The target is a YgiT-type zinc finger domain protein from candidate division NC10.

Target sequence: MKCDICGKNSAKVRRLTQPVGRDSSSFLVRNVPVVSCLSCGESYLTAETLKELERMRLHWRELTKQEKVPVATFVGAA

Starting binder sequence: GLFEFPLDFDPDAELYIEAAPDGDGYMLYFYRKNKNGEPEIWLASQVPEERLMERMARYLRNKKLDEALLYAEGRTYRVYLEDGEARLERLN

Co-folded model of the target and the binder:
């Protein structure tokens, strides 16, 4: 498909898990379509995807299921 | 919340970019004019902080634009090309 950033026909859709929200109000969304371009190396979310993620952010209490996940904290300099 | 570009005082700009902090860099929200001449969300792409200006220059060149508006951390900038590199001019 056409890459909206560089214009070349070398983009494909990948389905990825993305965090949505900030800090203590964030949650994960599975199966998010991310456009990735093999030519320019950029990845982006379309307007349609962004609008759906925003709807999910506003209604997260109704749309999410709580799950336990192990969490680790990186220690050290970046 | 709706995807609305935070500024509405420059109707002549063809590209509007909002940079929001995201991890160790920014999520860039790109807007372009809709049928009513208003900025409407187009796409978003994450960029590491150290690649921000390179990304700005690449986009301006690829879209053949002389300048764009960038909103970041409450400030508005004009982003433009000078000798093939992106520069910022703070507007507020």
């Amino acid at each position: 498909m056409k890459c909206d950033i560089c214009g070349k026909n070398s983009a494909k859709v990948r389905r990825l898990t993305q965090p949505v929200g900030r800090d203590s109000s964030s949650f994960l969304v599975r199966n998010v379509p991310v456009v990735s371009c093999l030519s320019c190396g950029e990845s982006y979310l379309t307007a349609e995807t962004l609008k759906e993620l925003e709807r999910m952010r506003l209604h997260w209490r109704e749309l999410t299921k709580q799950e336990k996940v192990p969490v680790a904290t990186f220690v050290g300099a970046a | 919340g709706l995807f609305e570009f935070p500024l509405d005082f420059d109707p002549d700009a063809e590209l509007y970019i909002e940079a929001a902090p995201d991890g160790d860099g920014y999520m860039l929200y790109f807007y372009r004019k809709n049928k009513n001449g208003e900025p409407e969300i187009w796409l978003a792409s994450q960029v590491p902080e150290e690649r921000l200006m390179e990304r700005m220059a690449r986009y301006l060149r690829n879209k053949k634009l002389d300048e764009a508006l960038l909103y970041a951390e409450g400030r508005t900038y004009r982003v433009y090309l000078e000798d093939g590199e992106a520069r910022l001019e703070r507007l507020n």

All structures and binding outcomes here are computed predictions, with no measured affinities behind them.

What is the predicted effect on binding of changing the binder's Ala44 to Gly? None. Either residue, in the binder's third strand, makes a backbone hydrogen bond with target Leu45. Glycine gives up the methyl group that rests on target Leu50, but binder Tyr29 now meets that leucine, perhaps compensating. The starting design remains the baseline, the best design so far, on which each candidate is built.

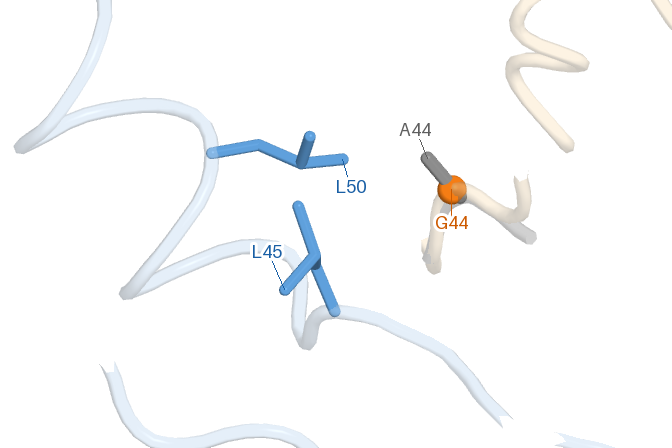
Ala44 to Gly near target Leu45 and Leu50, with the old side chain gray, the new one orange and target residues blue. These views use one predicted model apiece and draw its polar contacts as dashes; the discussion ignores those that don't recur across predictions.

What verdict do the predictions give Ala44 to Gly, Ser45 to Thr and Arg55 to Ala together? Favourable; binding goes up. On the third strand, Thr45 keeps serine's hydrogen bond to the backbone of target Ser43 and its contact with target Tyr44, while its extra methyl group offers more surface for a new contact with target Ile5. In the helix, Ala55 abandons a salt bridge to target Glu42, but binder Arg51 forms one instead. Gly44 alone was neutral, so the gain probably involves the other replacements, though neither is isolated. This candidate becomes the baseline.

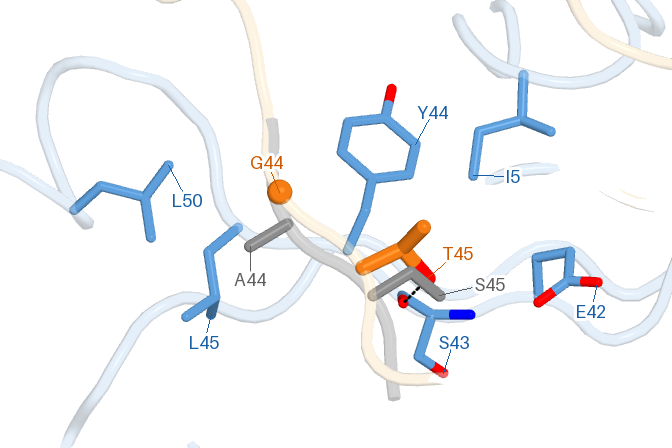
Ser45 to Thr and Ala44 to Gly, with target Ile5, Glu42, Ser43, Tyr44, Leu45 and Leu50.

Do Leu2 to Gln, Leu43 to Tyr and Ala55 to Ile make the modelled association less stable? Yes, far less stable. Gln2, in the N-terminal loop, gains contact with target Glu54. However, Tyr43 on the third strand loses leucine's contact with target Asp4, Ile55 makes no lasting contact, and binder Thr45 leaves target Ile5. Added bulk may disturb the fit, but no single replacement can be blamed. The baseline stands.

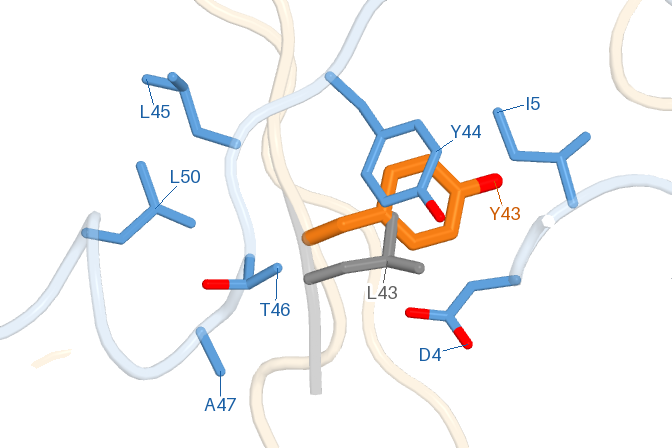
Leu43 to Tyr, with target Asp4, Ile5, Tyr44 and Leu50 among the residues drawn.

Judge Arg58 to Leu: does predicted binding drop? Yes, it drops. From the helix, arginine lies against target Ile5, Cys6 and Cys40 and forms a salt bridge with target Glu42. Leucine, shorter and uncharged, only grazes Cys40, which suggests that reach and charge both count. Arg58 stays.

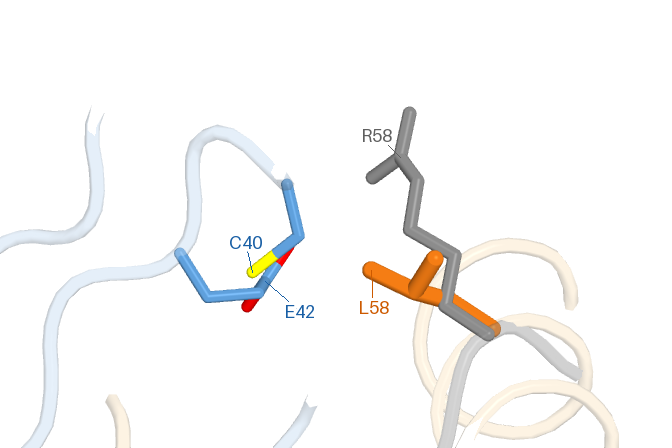
Arg58 to Leu near target Cys40 and Glu42, with the old binder laid onto the new pose.

Is Lys63 to Glu expected to weaken binding? Yes, it is. This helix lysine only brushes target Asp4, and glutamate makes no lasting contact. Little packing is lost, so the likelier cause is repulsion between the new negative charge and the aspartate. Lys63 stays.

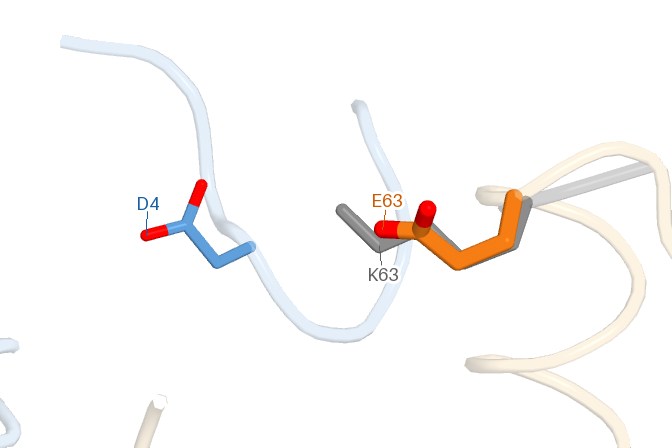
Lys63 to Glu beside target Asp4.

What verdict describes the predicted binding change from Leu2 to Asn, Tyr29 to Leu and Leu43 to Ala? Decline, and a large one. Asn2 loses a faint contact with target Glu54, Leu29 on the second strand hardly reaches target Leu50, and Ala43 keeps target Tyr44 but lets go of Asp4 and Ile5. The binder shifts, and its Phe3 and Ile41 also leave Leu50. Thinning the nonpolar surface in several places probably undermines the fit. The baseline is unchanged.

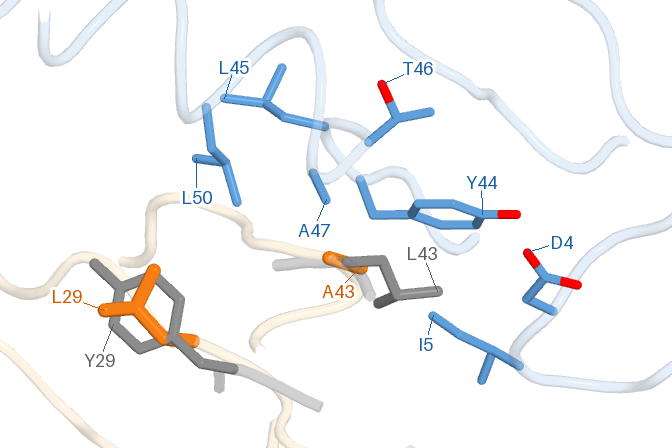
Leu43 to Ala and Tyr29 to Leu, with target residues including Asp4, Ile5, Tyr44 and Leu50.

What is the computed verdict on Arg58 to Ile? Unfavourable; binding goes down. Isoleucine touches target Glu42 but cannot pair with its charge, and arginine's contacts with target Ile5, Cys6 and Cys40 disappear. Binder Leu43 and Thr45 also slip off Ile5. As with leucine, a short nonpolar side chain seems a poor substitute, and Arg58 is kept.

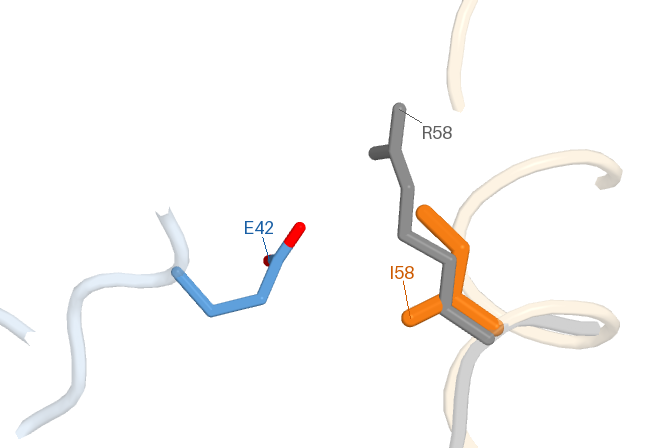
Arg58 to Ile near target Glu42, with the old binder laid onto the new pose.

Is the association predicted to be less stable with Phe3 to Leu, Glu4 to Pro and Arg58 to Leu? Yes, it becomes less stable. In the N-terminal loop, Leu3 loses the ring's contacts with target Leu50, Lys51 and Glu54, while position 4 has no lasting contact before or after. Leu58 again forfeits the salt bridge to target Glu42. That replacement was unfavourable alone and could account for the decline. None is carried forward.

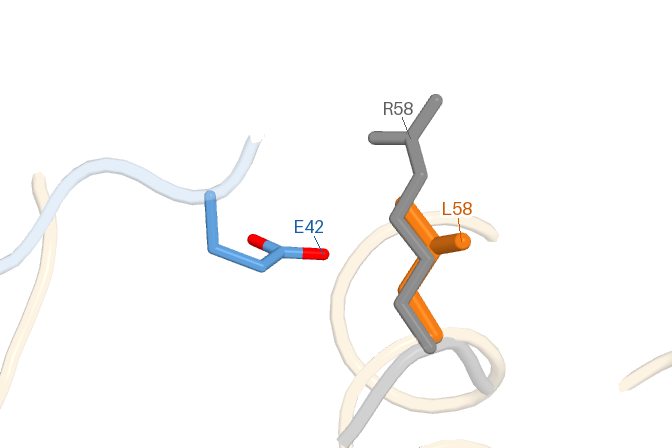
Arg58 to Leu beside target Glu42, with the old binder laid onto the new pose.

Judge Trp42 to Lys: does modelled binding drop? No, it climbs. This third-strand position keeps its backbone hydrogen bond with target Ala47, while the tryptophan's contact with target Asp4 goes. Binder Lys63 now forms a salt bridge with Asp4, and binder Arg58 hydrogen bonds to the backbone of target Cys40, although binder Tyr59 leaves target Ile5. Lys42 gains no contact of its own, so the benefit may come from clearing a bulky ring away from Asp4. This candidate is the new baseline.

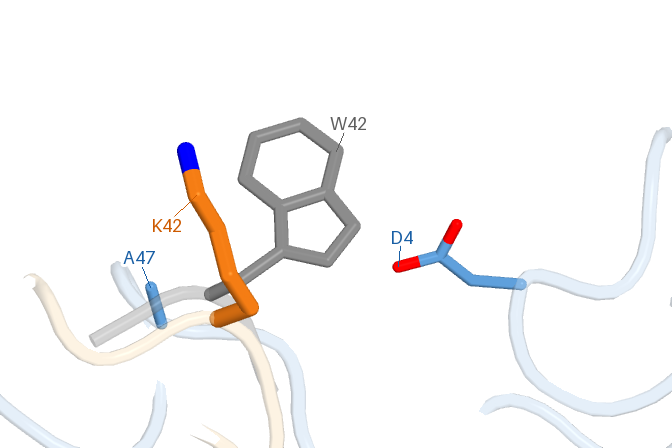
Trp42 to Lys, with target Asp4 and Ala47.

Does Arg51 to Gly weaken predicted binding? Yes, it does. The helix loses this arginine's salt bridge with target Glu42, and glycine supplies no contact in return. Glycine also tends to loosen helices, which may add to the cost. Arg51 stays.

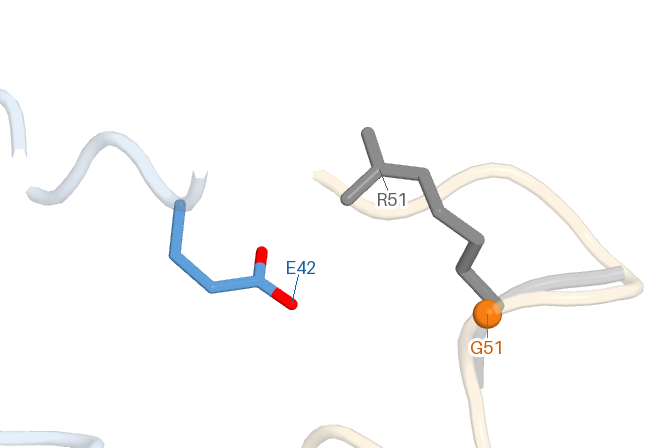
Arg51 to Gly near target Glu42.

What is the computed consequence of Phe3 to Leu for binding? None. Phenylalanine rests against Leu50, Lys51 and Glu54 on the target's helix, whereas leucine only skims them. This loop contact apparently contributes little, which fits Leu58 being the main trouble in the earlier candidate containing both. The baseline keeps Phe3.

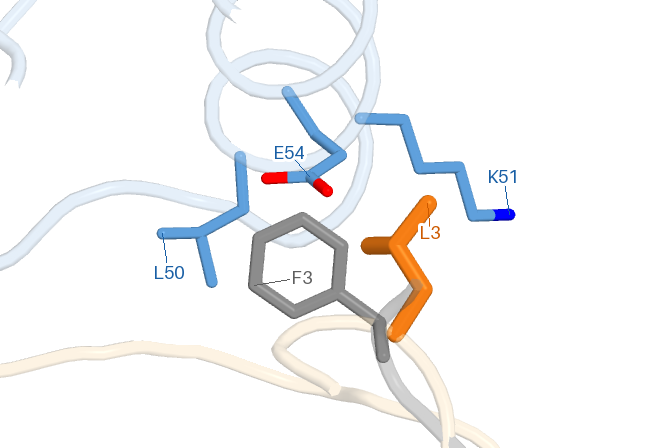
Phe3 to Leu, with target Leu50, Lys51 and Glu54.

How do the predictions rate Leu43 to Phe, Ala55 to Leu and Lys63 to His? Neutral; binding is about flat. Phe43 covers target Asp4, Ile5 and Tyr44 as leucine does, and Leu55 sits more closely against target Ile5 and Glu42. His63 trades the salt bridge with Asp4 for a hydrogen bond to its backbone, while binder Arg58 loses target Cys40. Gains and losses may cancel, and the baseline stands.

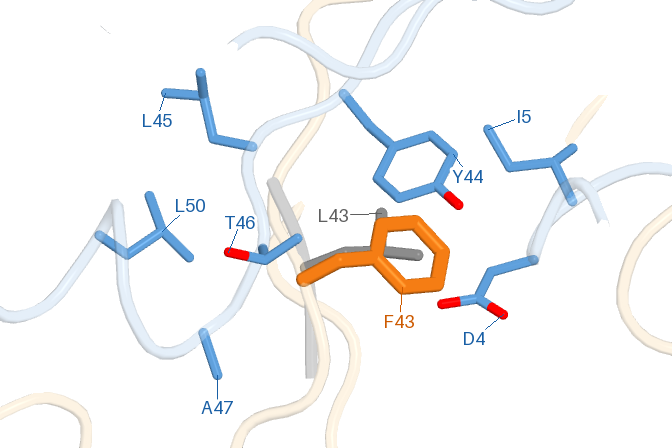
Leu43 to Phe, with target Asp4, Ile5, Tyr44 and Leu50 among the residues drawn.

Does Arg51 to Tyr make the computed association less stable? Yes, much less stable. The salt bridge with target Glu42 vanishes, and the ring finds no lasting contact. With both a tiny and a bulky neutral residue faring poorly, the positive charge looks important. The contacts do not explain why tyrosine costs more than glycine. Arg51 is retained.

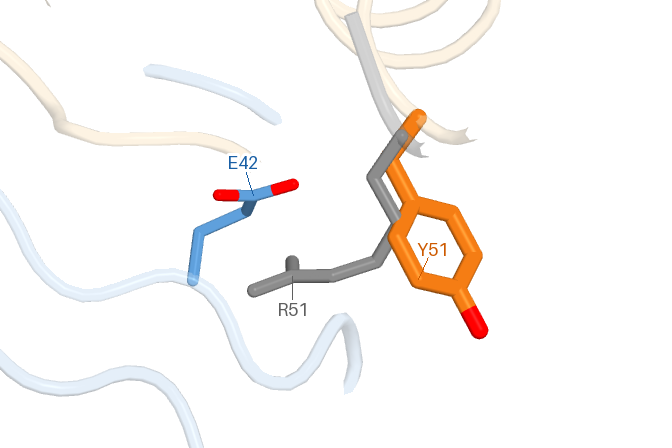
Arg51 to Tyr near target Glu42.

Judge Lys42 to Arg: is binding expected to drop? No, it holds about steady. Both long, positive residues engage the target only through the backbone hydrogen bond with its Ala47, which the replacement preserves. Lys42 stays.

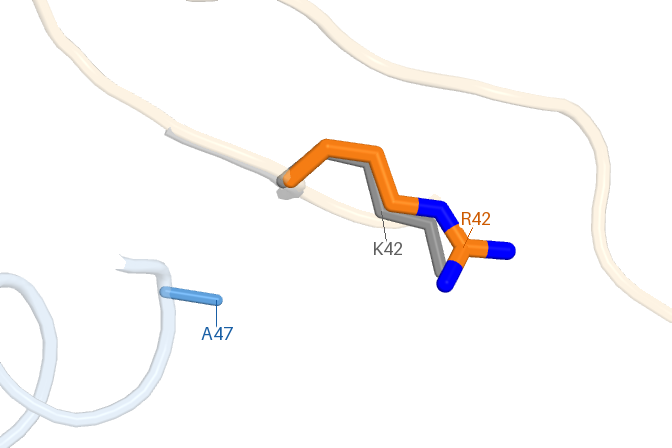
Lys42 to Arg beside target Ala47.

Does Tyr29 to Phe weaken binding in the prediction? No, binding looks unaffected. Either ring reaches from the second strand to lie against target Leu50, so the hydroxyl seems dispensable at this nonpolar contact. The baseline keeps Tyr29.

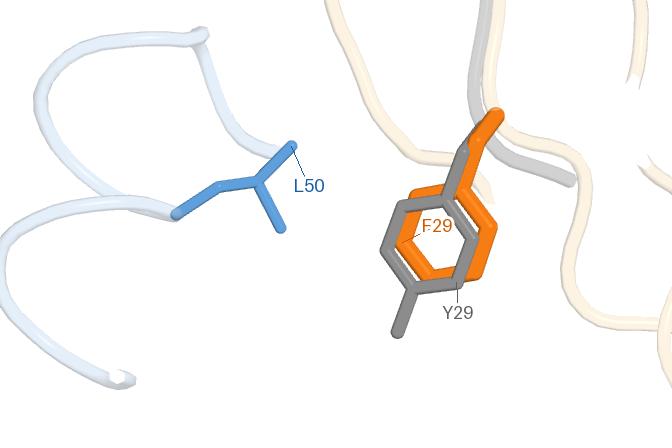
Tyr29 to Phe beside target Leu50.

Which word sums up the predicted binding effect of Gly44 to Phe, Tyr59 to His and Asn62 to Ile? Decline, and a steep one. No reliable bound arrangement emerges, so only the old contacts offer clues. In the helix, Tyr59 leans on target Asp4, and Asn62 hydrogen bonds to the backbone of target Asp4 and Ile5 while touching Ile5, Cys6 and Gly7. Isoleucine's side chain cannot make those bonds, and Phe44 may crowd the strand pairing at target Leu45. The causes cannot be separated, and all three replacements are dropped.

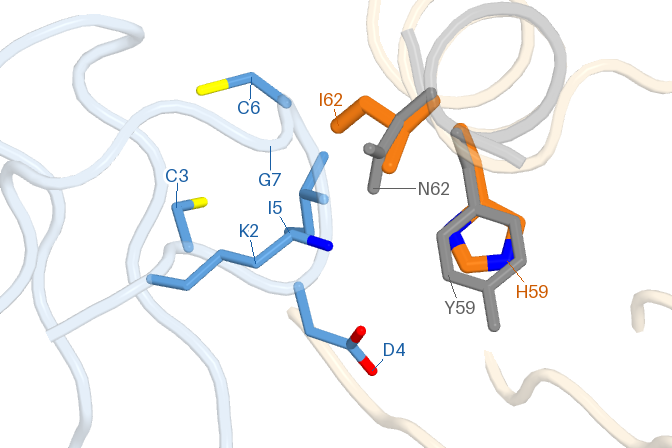
Asn62 to Ile and Tyr59 to His laid onto the earlier design's pose, beside target Lys2 through Gly7.

What verdict does Tyr59 to Asn receive for predicted binding? Strongly unfavourable; binding goes down. The smaller residue loses target Asp4 and the binder shifts. Its Thr45 leaves target Ile5, Arg51 loses the salt bridge to target Glu42, and Arg58 loses its hydrogen bond to target Cys40. New contacts, binder Met27 with target Leu50 and binder Gln46 with target Gln18, evidently fall short. The ring may help seat the whole helix, and Tyr59 stays.

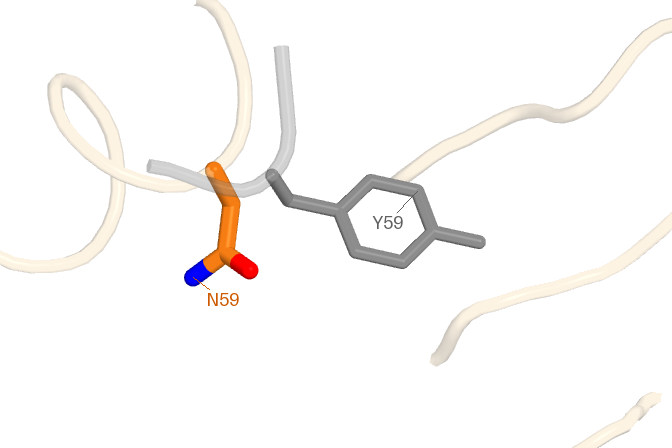
Tyr59 to Asn, with the old binder laid onto the new pose and no target residue close enough to draw.

Do Leu2 to Asn, Ile41 to Asn and Gly44 to Tyr make the predicted association less stable? Yes, far less stable. No convincing complex is found. In the baseline, Leu2 touches target Glu54, Ile41 on the third strand rests on target Leu50, and Gly44 pairs with target Leu45. Asparagine is a poor partner for leucine, and a ring at position 44 again accompanies a lost pose, though it is never tried alone. The baseline stands.

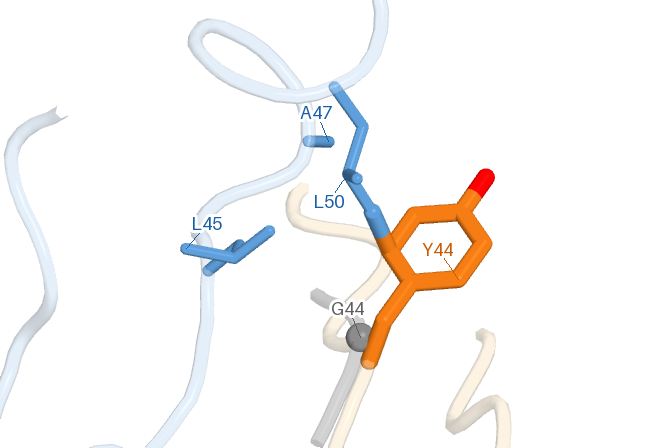
Gly44 to Tyr, with target Leu45, Ala47 and Leu50.

Judge Lys42 to Val: does computed binding drop? No, it stays about level. The backbone hydrogen bond with target Ala47 survives, although binder Arg58 loses its hydrogen bond to target Cys40. Since uncharged valine does about as well as lysine or arginine, the earlier gain probably comes from removing tryptophan rather than adding charge. Lys42 is kept.

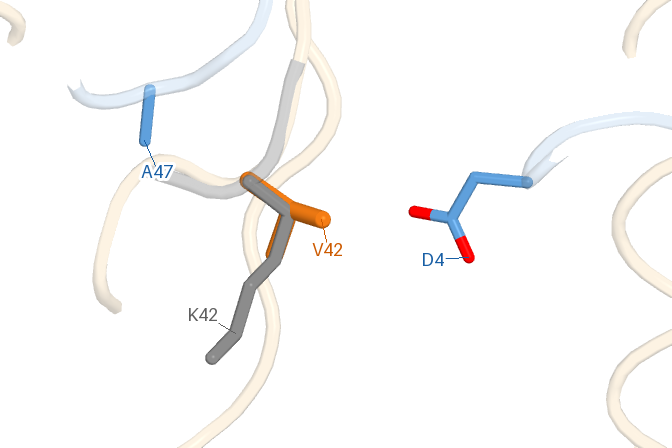
Lys42 to Val, with target Asp4 and Ala47.

The best design overall carries Trp42 to Lys, Ala44 to Gly, Ser45 to Thr and Arg55 to Ala. It is predicted to bind better than the starting design, with a confidently modelled interface.

Final binder sequence: GLFEFPLDFDPDAELYIEAAPDGDGYMLYFYRKNKNGEPEIKLGTQVPEERLMEAMARYLRNKKLDEALLYAEGRTYRVYLEDGEARLERLN

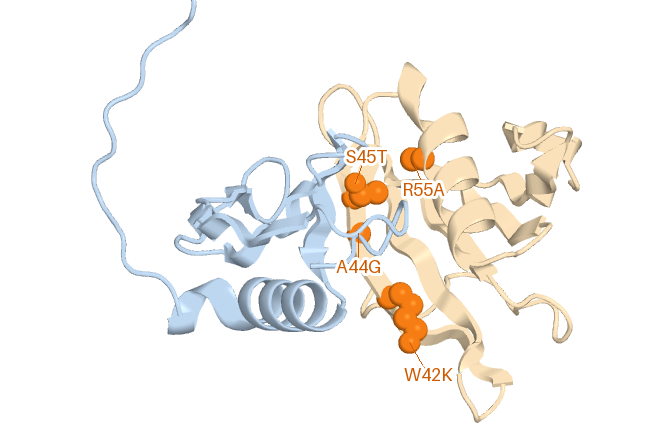
The whole final complex, with the target pale blue, the binder pale orange and side chains that differ from the start as orange spheres.

The predictions favor a binder that lays a strand alongside the target's, with binder positions 42 and 44 making backbone hydrogen bonds to target Ala47 and Leu45. Lysine, arginine or valine serves at 42, and a small residue suits 44. Binder Leu43 and Thr45 cover target Ile5 and Tyr44, while binder Ile41 and an aromatic ring at 29 meet target Leu50.

On the binder's helix, they favor Arg51 and Arg58 facing target Glu42, and Tyr59 and Lys63 beside target Asp4. Binder Asn62 bonds to the backbone of that same target loop, though its contribution is not isolated.

They disfavor losing either arginine, an acid at 63, asparagine at 59 and tryptophan at 42. Rings at 44, and alanine or tyrosine at 43, also look risky, on the weaker evidence of combined replacements.